Q: Which surface of the target does this antibody cover?

A: It covers an early strand and a neighboring helical face of an HPr domain-containing protein from Melghirimyces thermohalophilus. All structures and binding effects here are predictions, not measurements, and may be mistaken.

Q: Here are the sequences, numbered sequentially along each chain.

Target: MMEQQMVFPGDWSLHQMIELSNVTGSLEREVYFCRGCVLCNGKSLLGLVVFFSHLKKGDTFVLKVEGEGIDPCRRIAEVLDSRYEVRKTPQA

Starting antibody Fv: VH: EVQLVESGGGLVQPGGSLRLSCAASGFDNVGLIAHWVRQAPGKGLEWVASIHLFSGITSYADSVKGRFTISADTSKNTAYLQMNSLRAEDTAVYYCARSRSLFVSTLGSGPFRYWGQGTLVTVSS VL: DIQMTQSPSSLSASVGDRVTITCRASQSIYDWVAWYQQKPGSAPSLLIYSADRLASGVPSRFSGSRSGTDFTLTISSLQPEDFATYYCQQDLYGTPITFGQGTKVEIK

Folding the sequences together gives this model.
């Protein structure tokens, strides 16, 4: 299980949670987000919405991805940052 | 209209110290990791140091470890590079740059999307 | 440290030519490669990230590709404003950031 500590930038929309669930759902690996005692199935849209609704800008959380290598973690992080690249591609 | 402006370059003798500043404007939490990259005259690019603005985690190139310190003041949107025990081989144009990452680490955090225009540091007797 | 061996170190080309620049990584780095353009007297600017993703505002004549540890920047039809020095950069997690030594593209 590969684990990476991340920082919540705030202001994530439902559309971004849908995009996240689509990316995590396409992986052949288990994906979790956790903070303290709370564990979220990273492939559950409802789980993602509930999990991140309790975070404030600057809060940290952990991304866990089954298997080895950082590549899947970085792919997920790039999706979450896509709003800064997305000005060329609409996020409807 | 993101803008990065370096300052603090100049002529300094070997063994001396210099502090560089990189003031950021037009950022609304766009760049989360500050970097310094240097380019000796007629040479290529060399990464020097990085700091994650949220975590405060820093990373340094081996060539500058123990001599240089990167820091940031997020209330002023400014990153700093404190350079001590300067050597002739530190002579270069110093660029500041910014990248974006949700990871708390500075290594493997993505491309340098924004660059300043550089400030010249000359280390000479 | 991961070495990025860039080739050629310089090349001459005419407007309209197809230009290809190659970087080879000393180990597997997945897609964690960026390409930068630097015009004389100016700072670098981002062209390509994640090996093949075009950065915002960059003309579509620029493209990137990967084959194993070999990475390629291609300019499909060279324009007068493309005469510059190009650098690849590796950004593998947990390793110091390194650049290729650069490729100067000059007018023929």
């Amino acid at each position: 299980m590969m684990e990476q500590q991340m920082v919540f930038p705030g202001d994530w929309s439902l559309h971004q949670m849908i995009e996240l669930s689509n990316v995590t759902g396409s992986l052949e690996r288990e994906v979790y987000f956790c903070r303290g005692c709370v564990l979220c199935n990273g492939k559950s849209l409802l789980g993602l919405v509930v999990f991140f609704s309790h975070l404030k800008k600057g809060d940290t959380f952990v991304l866990k991805v089954e298997g080895e290598g950082i590549d899947p973690c970085r792919r997920i992080a790039e999706v979450l940052d896509s709003r800064y690249e997305v000005r060329k591609t609409p996020q409807a | 209209e993101v803008q990065l402006v370096e300052s603090g370059g100049g002529l300094v003798q070997p063994g001396g110290s210099l502090r560089l500043s990189c003031a950021a404007s037009g950022f609304d939490n766009v760049g989360l990791i500050a970097h310094w990259v240097r380019q000796a005259p007629g040479k290529g690019l060399e990464w020097v140091a990085s700091i994650h603005l949220f975590s405060g985690i820093t990373s340094y190139a081996d060539s500058v470890k123990g001599r240089f310190t990167i820091s940031a003041d997020t209330s002023k949107n400014t990153a700093y590079l404190q350079m001590n025990s300067l050597r002739a081989e530190d002579t270069a144009v110093y660029y500041c740059a910014r990248s974006r990452s949700l990871f708390v680490s500075t290594l493997g955090s993505g491309p340098f999307r924004y660059w300043g225009q550089g400030t010249l540091v000359t280390v000479s007797s | 440290d991961i070495q990025m061996t860039q080739s050629p170190s310089s090349l001459s080309a005419s407007v309209g030519d197809r230009v290809t620049i190659t970087c080879r990584a000393s180990q597997s780095i997945y897609d964690w490669v960026a390409w930068y353009q630097q015009k004389p007297g100016s700072a670098p600017s981002l062209l390509i990230y994640s090996a093949d993703r075009l950065a915002s505002g960059v003309p579509s004549r620029f493209s990137g590709s990967r084959s194993g540890t070999d990475f390629t920047l291609t300019i499909s039809s060279l324009q007068p404003e493309d005469f510059a020095t190009y650098y690849c950069q590796q950004d593998l997690y947990g390793t110091p950031i390194t650049f290729g030594q650069g490729t100067k593209v000059e007018i023929k």

The first trial changes heavy-chain Val30 to Pro and Ser101 to Gly. Neither has a steady target contact. What happens?

A: The variant is inferior by the score, and its position on the target cannot be predicted reliably. Proline restricts a backbone and glycine loosens it, so either might disturb its loop. The starting sequence remains the working design.

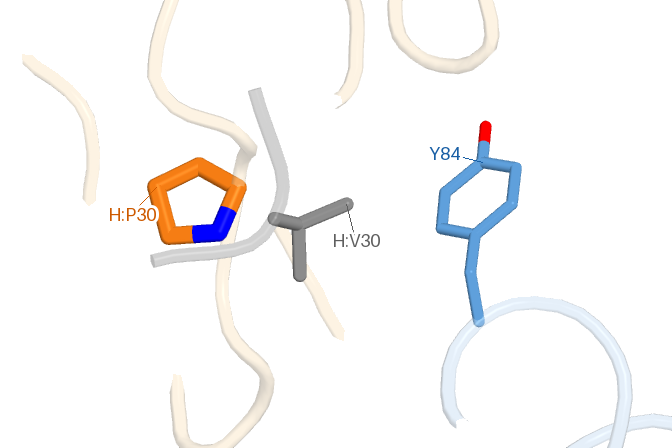
Heavy-chain Val30 to Pro near target Tyr84, with old side chains gray, new ones orange and target residues blue. These views use one predicted model apiece and draw its polar contacts as dashes; the text follows the consensus of the predictions, so the two can differ.

Q: What about light-chain Ser56 to Gly, another position with no lasting contact?

A: Predicted affinity is about the same. Glycine also stays clear of the target, which may explain the indifference, although light-chain Trp32 gains a hydrogen bond to target Asp71. The substitution is not kept.

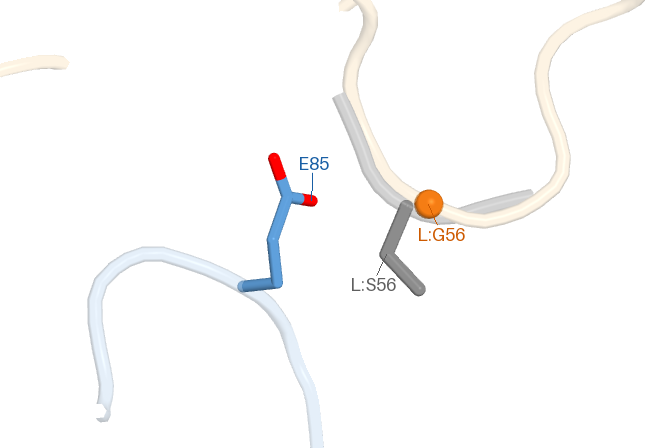
Light-chain Ser56 to Gly near target Glu85, with the old binder laid onto the new pose.

Q: Next come light-chain Tyr30 to Ser and Tyr93 to Leu. Tyr30 grazes target Asp71, while Tyr93 hydrogen-bonds to target Gln4 and rests against it and Ile70.

A: The modelled interface improves, and this becomes the working design. Light-chain Ser30 and Trp32 both hydrogen-bond to target Asp71, while Leu93 retains only the Ile70 contact. A small hydroxyl beside a carboxylate and a leucine beside an isoleucine are plausible matches, but their contributions cannot be separated here.

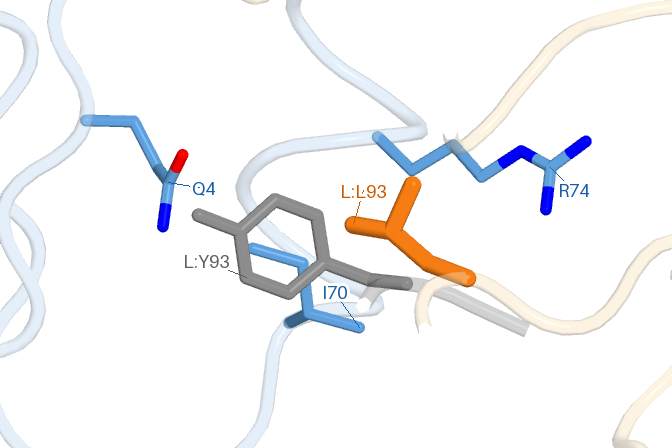
Light-chain Tyr93 to Leu, with target Gln4, Ile70 and Arg74.

Q: And heavy-chain Ser101 to Gly by itself? The serine now brushes target Val7.

A: The calculation strongly disfavors it. Glycine makes no steady contact, the pose shifts, and heavy-chain Leu32 meets target Val7. Serine may help hold the shape of the third heavy-chain loop, so it stays.

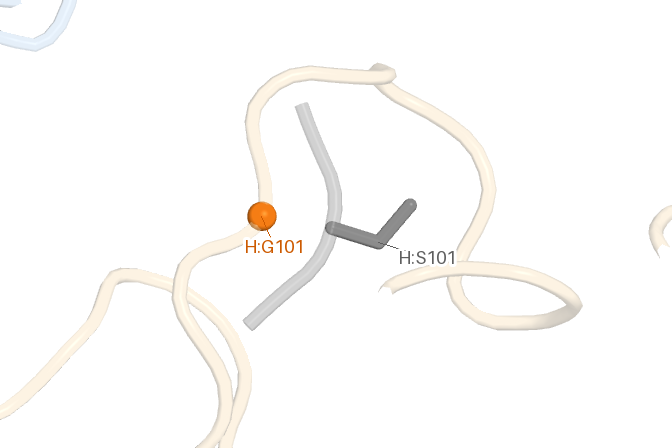
Heavy-chain Ser101 to Gly, with no target residue close enough to draw.

Q: Take heavy-chain Gly31 to Leu with Leu102 to Ile. Gly31 skims target Val7. Leu102 nestles among target Met6, Pro9, Leu80 and Asp81, and forms a backbone hydrogen bond with Val7.

A: The modelled interaction gets much weaker, and the pair is dropped. Heavy-chain Ile102 keeps those contacts and adds target Ala77, Leu31 finds no partner, and Phe54 loses target Thr60. Branching near the backbone at 102 or bulk at 31 could be responsible, but the contacts do not settle it.

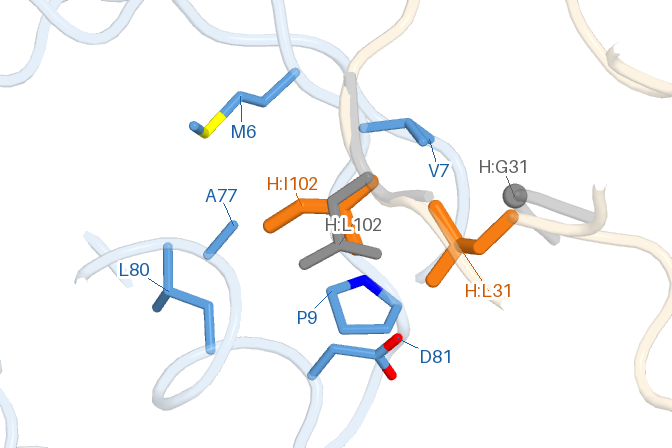
Heavy-chain Leu102 to Ile and Gly31 to Leu, with target Met6, Val7, Pro9, Ala77, Leu80 and Asp81.

Q: Suppose heavy-chain Leu102, in that same pocket, changes to Thr alone.

A: Predicted affinity is lower, so leucine stays. Threonine keeps the backbone bond and hydrogen-bonds to target Asp81, but loses target Met6, while heavy-chain Arg100 loses its salt bridge to Asp81. A short polar side chain probably fills this largely hydrophobic pocket less well.

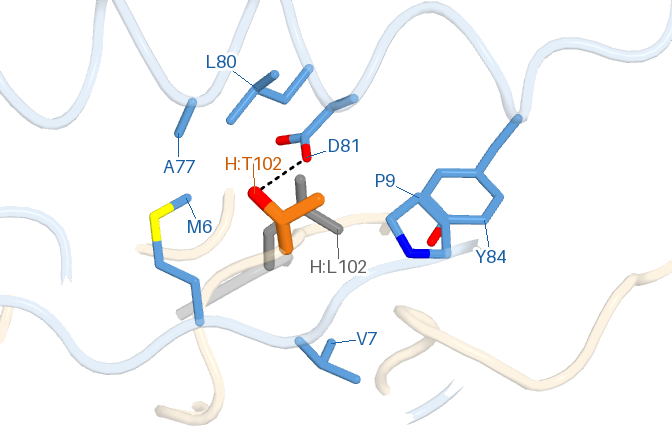
Heavy-chain Leu102 to Thr, with target Met6, Val7, Pro9, Leu80 and Asp81.

Q: How about heavy-chain Asp28 to Trp with Gly31 to Leu? Asp28 forms a salt bridge with target Lys57, and Gly31 lightly touches target Val7.

A: This is far inferior by the score, yields no dependable pose and is set aside. Tryptophan cannot supply the charge for that bridge. Leucine at heavy-chain 31 is also suspect, having appeared in two poor variants, though never alone.

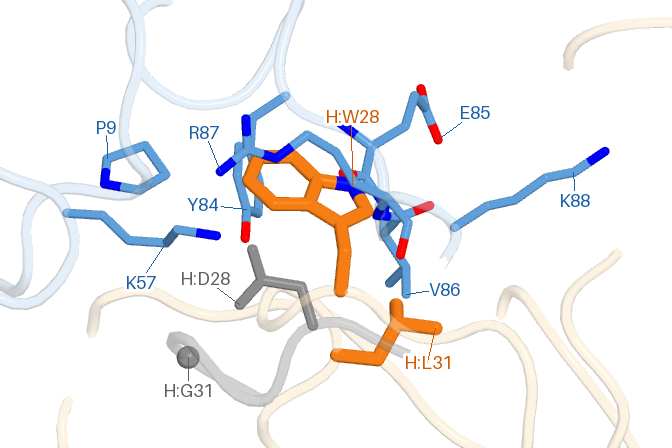
Heavy-chain Asp28 to Trp and Gly31 to Leu, laid onto the earlier design's pose, with target Pro9, Lys57 and Tyr84.

Q: What of heavy-chain Leu32 to Ala and Ile33 to Val? Neither holds a contact with the target.

A: The modelled interface improves greatly, giving a new working design. The smaller residues make no steady contact either. Elsewhere, heavy-chain Asp28 gains a salt bridge to target Arg83, and heavy-chain Ser105 lies against target Gln5 and hydrogen-bonds to its backbone. Heavy-chain Phe103 loses target Arg74, and light-chain Trp32 loses its bond to target Asp71. Less bulk may let the loops settle differently, though neither substitution can be credited alone.

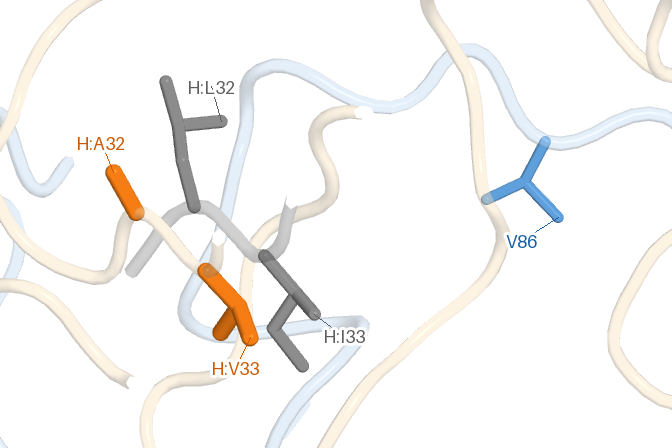
Heavy-chain Leu32 to Ala and Ile33 to Val, with target Val86.

Q: Now light-chain Leu93 goes back to Tyr. The leucine currently touches target Gln4 and Ile70.

A: Predicted affinity is much lower, so leucine is retained. Tyrosine keeps both contacts and restores the hydrogen bond to target Gln4. However, heavy-chain Leu102, Val104 and Ser105 lose contacts with target Met6, Val7 and Gln5, respectively. The larger ring may nudge that loop out of its fit along the strand.

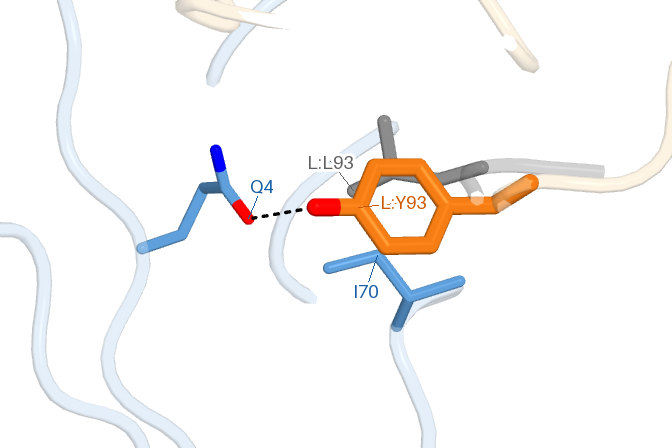
Light-chain Leu93 to Tyr, with target Gln4 and Ile70.

Q: Consider heavy-chain Arg100 to Ser with Phe103 to Trp. Arg100 forms a salt bridge with target Asp81, lies against Tyr84 and sits near the like-charged Arg83. Phe103 contacts target Gln4, Met6, Cys73 and Ala77.

A: The pair is heavily disfavored by the calculation and discarded. Heavy-chain Ser100 keeps target Tyr84 but offers Asp81 only a hydrogen bond. Heavy-chain Trp103 trades target Met6 for Arg74, and Ser105 lets go of target Gln5. The lost charge, an oversized ring or both could explain it.

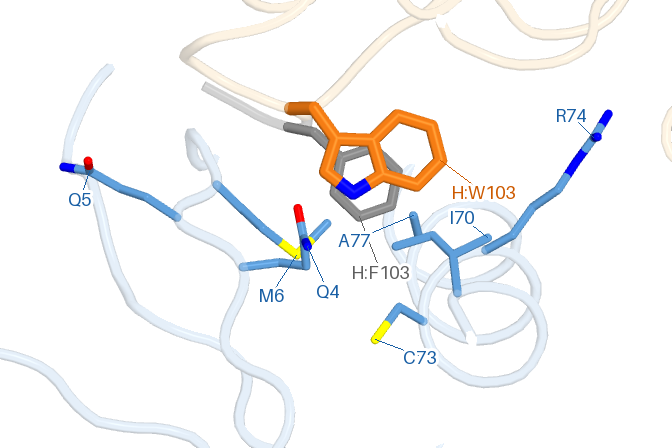
Heavy-chain Phe103 to Trp, with target Gln4, Met6, Cys73, Arg74 and Ala77.

Q: What follows from heavy-chain Val104 to Ala with light-chain Asp52 to Pro? Val104 lies along target Gln5, Met6 and Val7, with a backbone hydrogen bond to Gln5. Asp52 has no steady partner.

A: The modelled interface deteriorates sharply, and neither is kept. Alanine preserves the backbone bond but no longer reaches target Val7, and heavy-chain Leu102 loses target Met6. Thinner packing is a plausible cause, though the proline, which makes no contact, might distort its own loop.

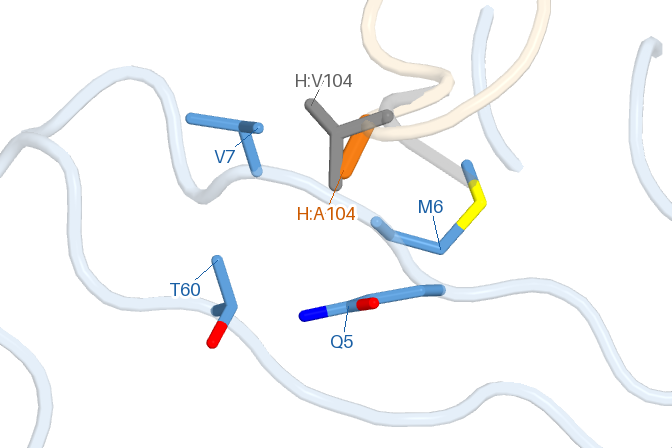
Heavy-chain Val104 to Ala, with target Gln5, Met6, Val7 and Thr60.

Q: And heavy-chain Ser55 to Asn with Ser105 to Thr? Ser55 is free of the target, while Ser105 hydrogen-bonds to target Gln4 and the Gln5 backbone.

A: The modelled interaction gets weaker, so both serines stay. Asparagine finds no partner, and threonine loses the hydrogen bonds, only grazing target Gln4. Its extra methyl may misalign the hydroxyl, though the asparagine could contribute too.

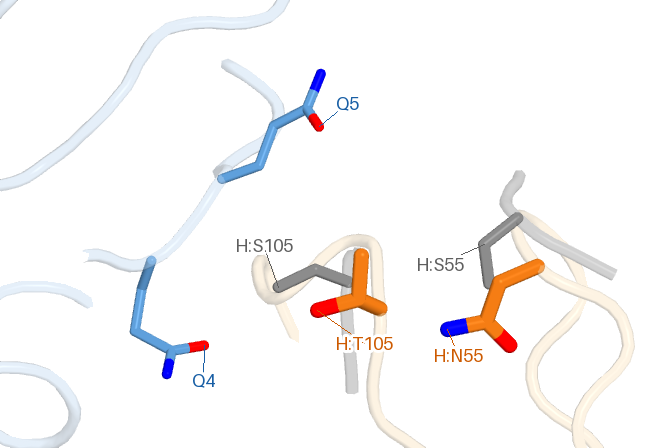
Heavy-chain Ser105 to Thr and Ser55 to Asn, with target Gln4 and Gln5.

Q: Heavy-chain Leu107 makes no lasting contact. What if it changes to Pro?

A: That is superior by the score and becomes the working design. Proline stays off the target too, but the pose shifts. Heavy-chain Asp28, Arg100 and Phe103 gain packing against target Tyr84, Asp81 and Arg74, respectively. Heavy-chain Arg100 moves away from target Arg83, while the Asp28 bridge to Arg83 and the Ser105 bond to the target Gln5 backbone disappear. Proline may stiffen the loop in a suitable shape.

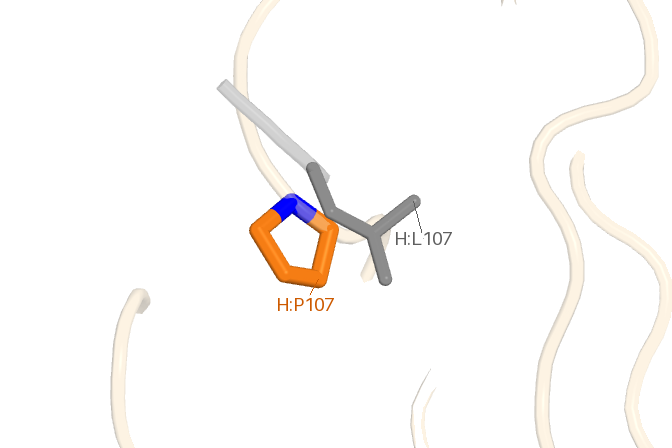
Heavy-chain Leu107 to Pro, with no target residue within drawing range.

Q: What about heavy-chain Ser109 to Pro, also without a steady contact beforehand?

A: Predicted affinity is far lower, and serine stays. Proline just reaches target Arg74, while heavy-chain Phe54, Leu102 and Ser105 lose contacts with target Gly58, Met6 and Gln5, respectively. Here the ring probably imposes an unsuitable bend.

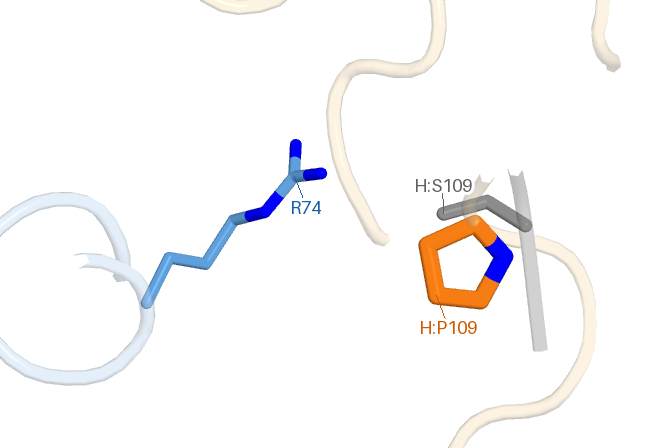
Heavy-chain Ser109 to Pro, with target Arg74.

Q: How does light-chain Trp32 to Tyr fare? The tryptophan hydrogen-bonds to target Asp71 and leans on Arg74.

A: The modelled interaction is essentially unchanged, and tryptophan is retained. Tyrosine preserves both contacts and also packs against target Asp71. Either aromatic ring with a hydrogen-bond donor seems adequate.

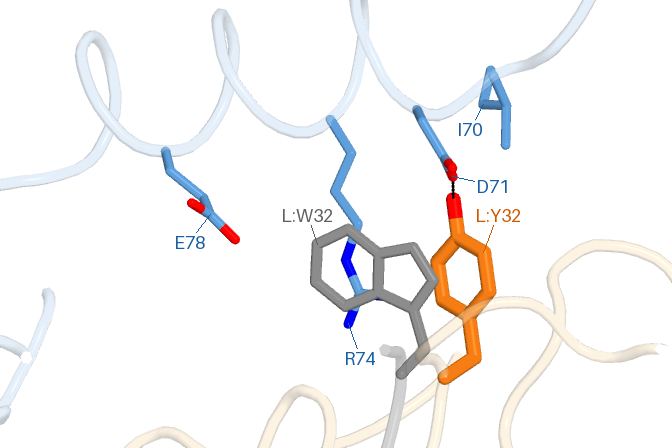
Light-chain Trp32 to Tyr, with target Asp71 and Arg74.

Q: Take heavy-chain Ser105 to Arg with light-chain Ser30 to Asp. These serines hydrogen-bond to target Gln5 and Asp71, respectively.

A: The calculation disfavors this by a wide margin, so neither is adopted. Arginine merely brushes target Gln4, and the new aspartate has no steady contact. Light-chain Trp32 loses its bond to target Asp71, which now has light-chain Asp31 close by. Charge repulsion and a poorly fitting arginine may both contribute.

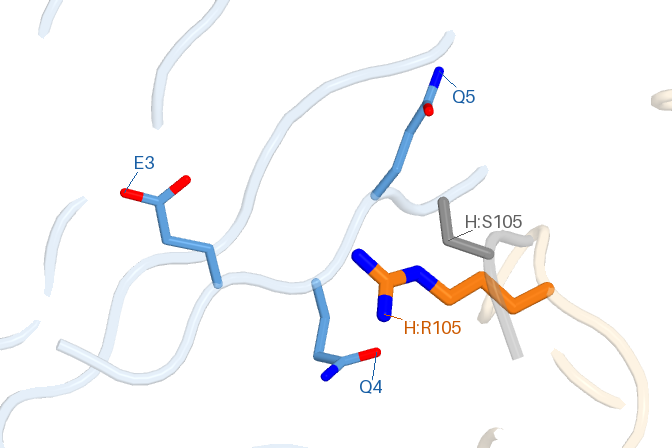
Heavy-chain Ser105 to Arg, with target Glu3, Gln4 and Gln5.

Q: Which design is best overall?

A: The one carrying light-chain Tyr30 to Ser and Tyr93 to Leu, plus heavy-chain Leu32 to Ala, Ile33 to Val and Leu107 to Pro. Its predicted affinity is far higher than at the start, and its interface is modelled with confidence.

Final sequence: VH: EVQLVESGGGLVQPGGSLRLSCAASGFDNVGAVAHWVRQAPGKGLEWVASIHLFSGITSYADSVKGRFTISADTSKNTAYLQMNSLRAEDTAVYYCARSRSLFVSTPGSGPFRYWGQGTLVTVSS VL: DIQMTQSPSSLSASVGDRVTITCRASQSISDWVAWYQQKPGSAPSLLIYSADRLASGVPSRFSGSRSGTDFTLTISSLQPEDFATYYCQQDLLGTPITFGQGTKVEIK

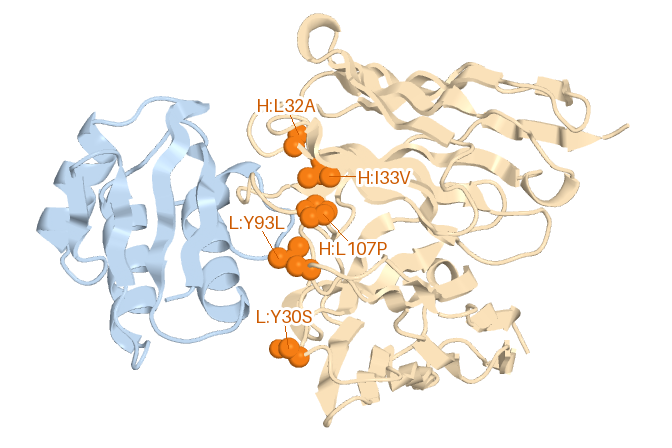
The whole final complex, with the target pale blue, the binder pale orange and side chains that differ from the start as orange spheres.

Q: What does this target want from a binder?

A: The predictions favor a hydrophobic core of heavy-chain Leu102, Phe103 and Val104 around target Met6, with backbone hydrogen bonds to target Gln5 and Val7. Beside it, heavy-chain Phe54 covers target Val7 and Thr60, the small heavy-chain Ser105 bonds to target Gln5, and light-chain Leu93 meets target Ile70.

Around the rim, the favored design pairs opposite charges: heavy-chain Asp28 with target Lys57, heavy-chain Arg100 with target Asp81, and light-chain Arg53 with target Glu78. Target Asp71 takes hydrogen bonds from light-chain Ser30 and from Trp or Tyr at light-chain 32. Behind the contacts, the predictions favor the smaller pair at heavy-chain 32 and 33 and proline at 107.

They argue against glycine at heavy-chain 101, threonine at 102, proline at 109 and tyrosine at light-chain 93. Less certainly, since the evidence comes from paired substitutions, they discourage bulk at heavy-chain 31, 103 or 105 and added negative charge beside target Asp71.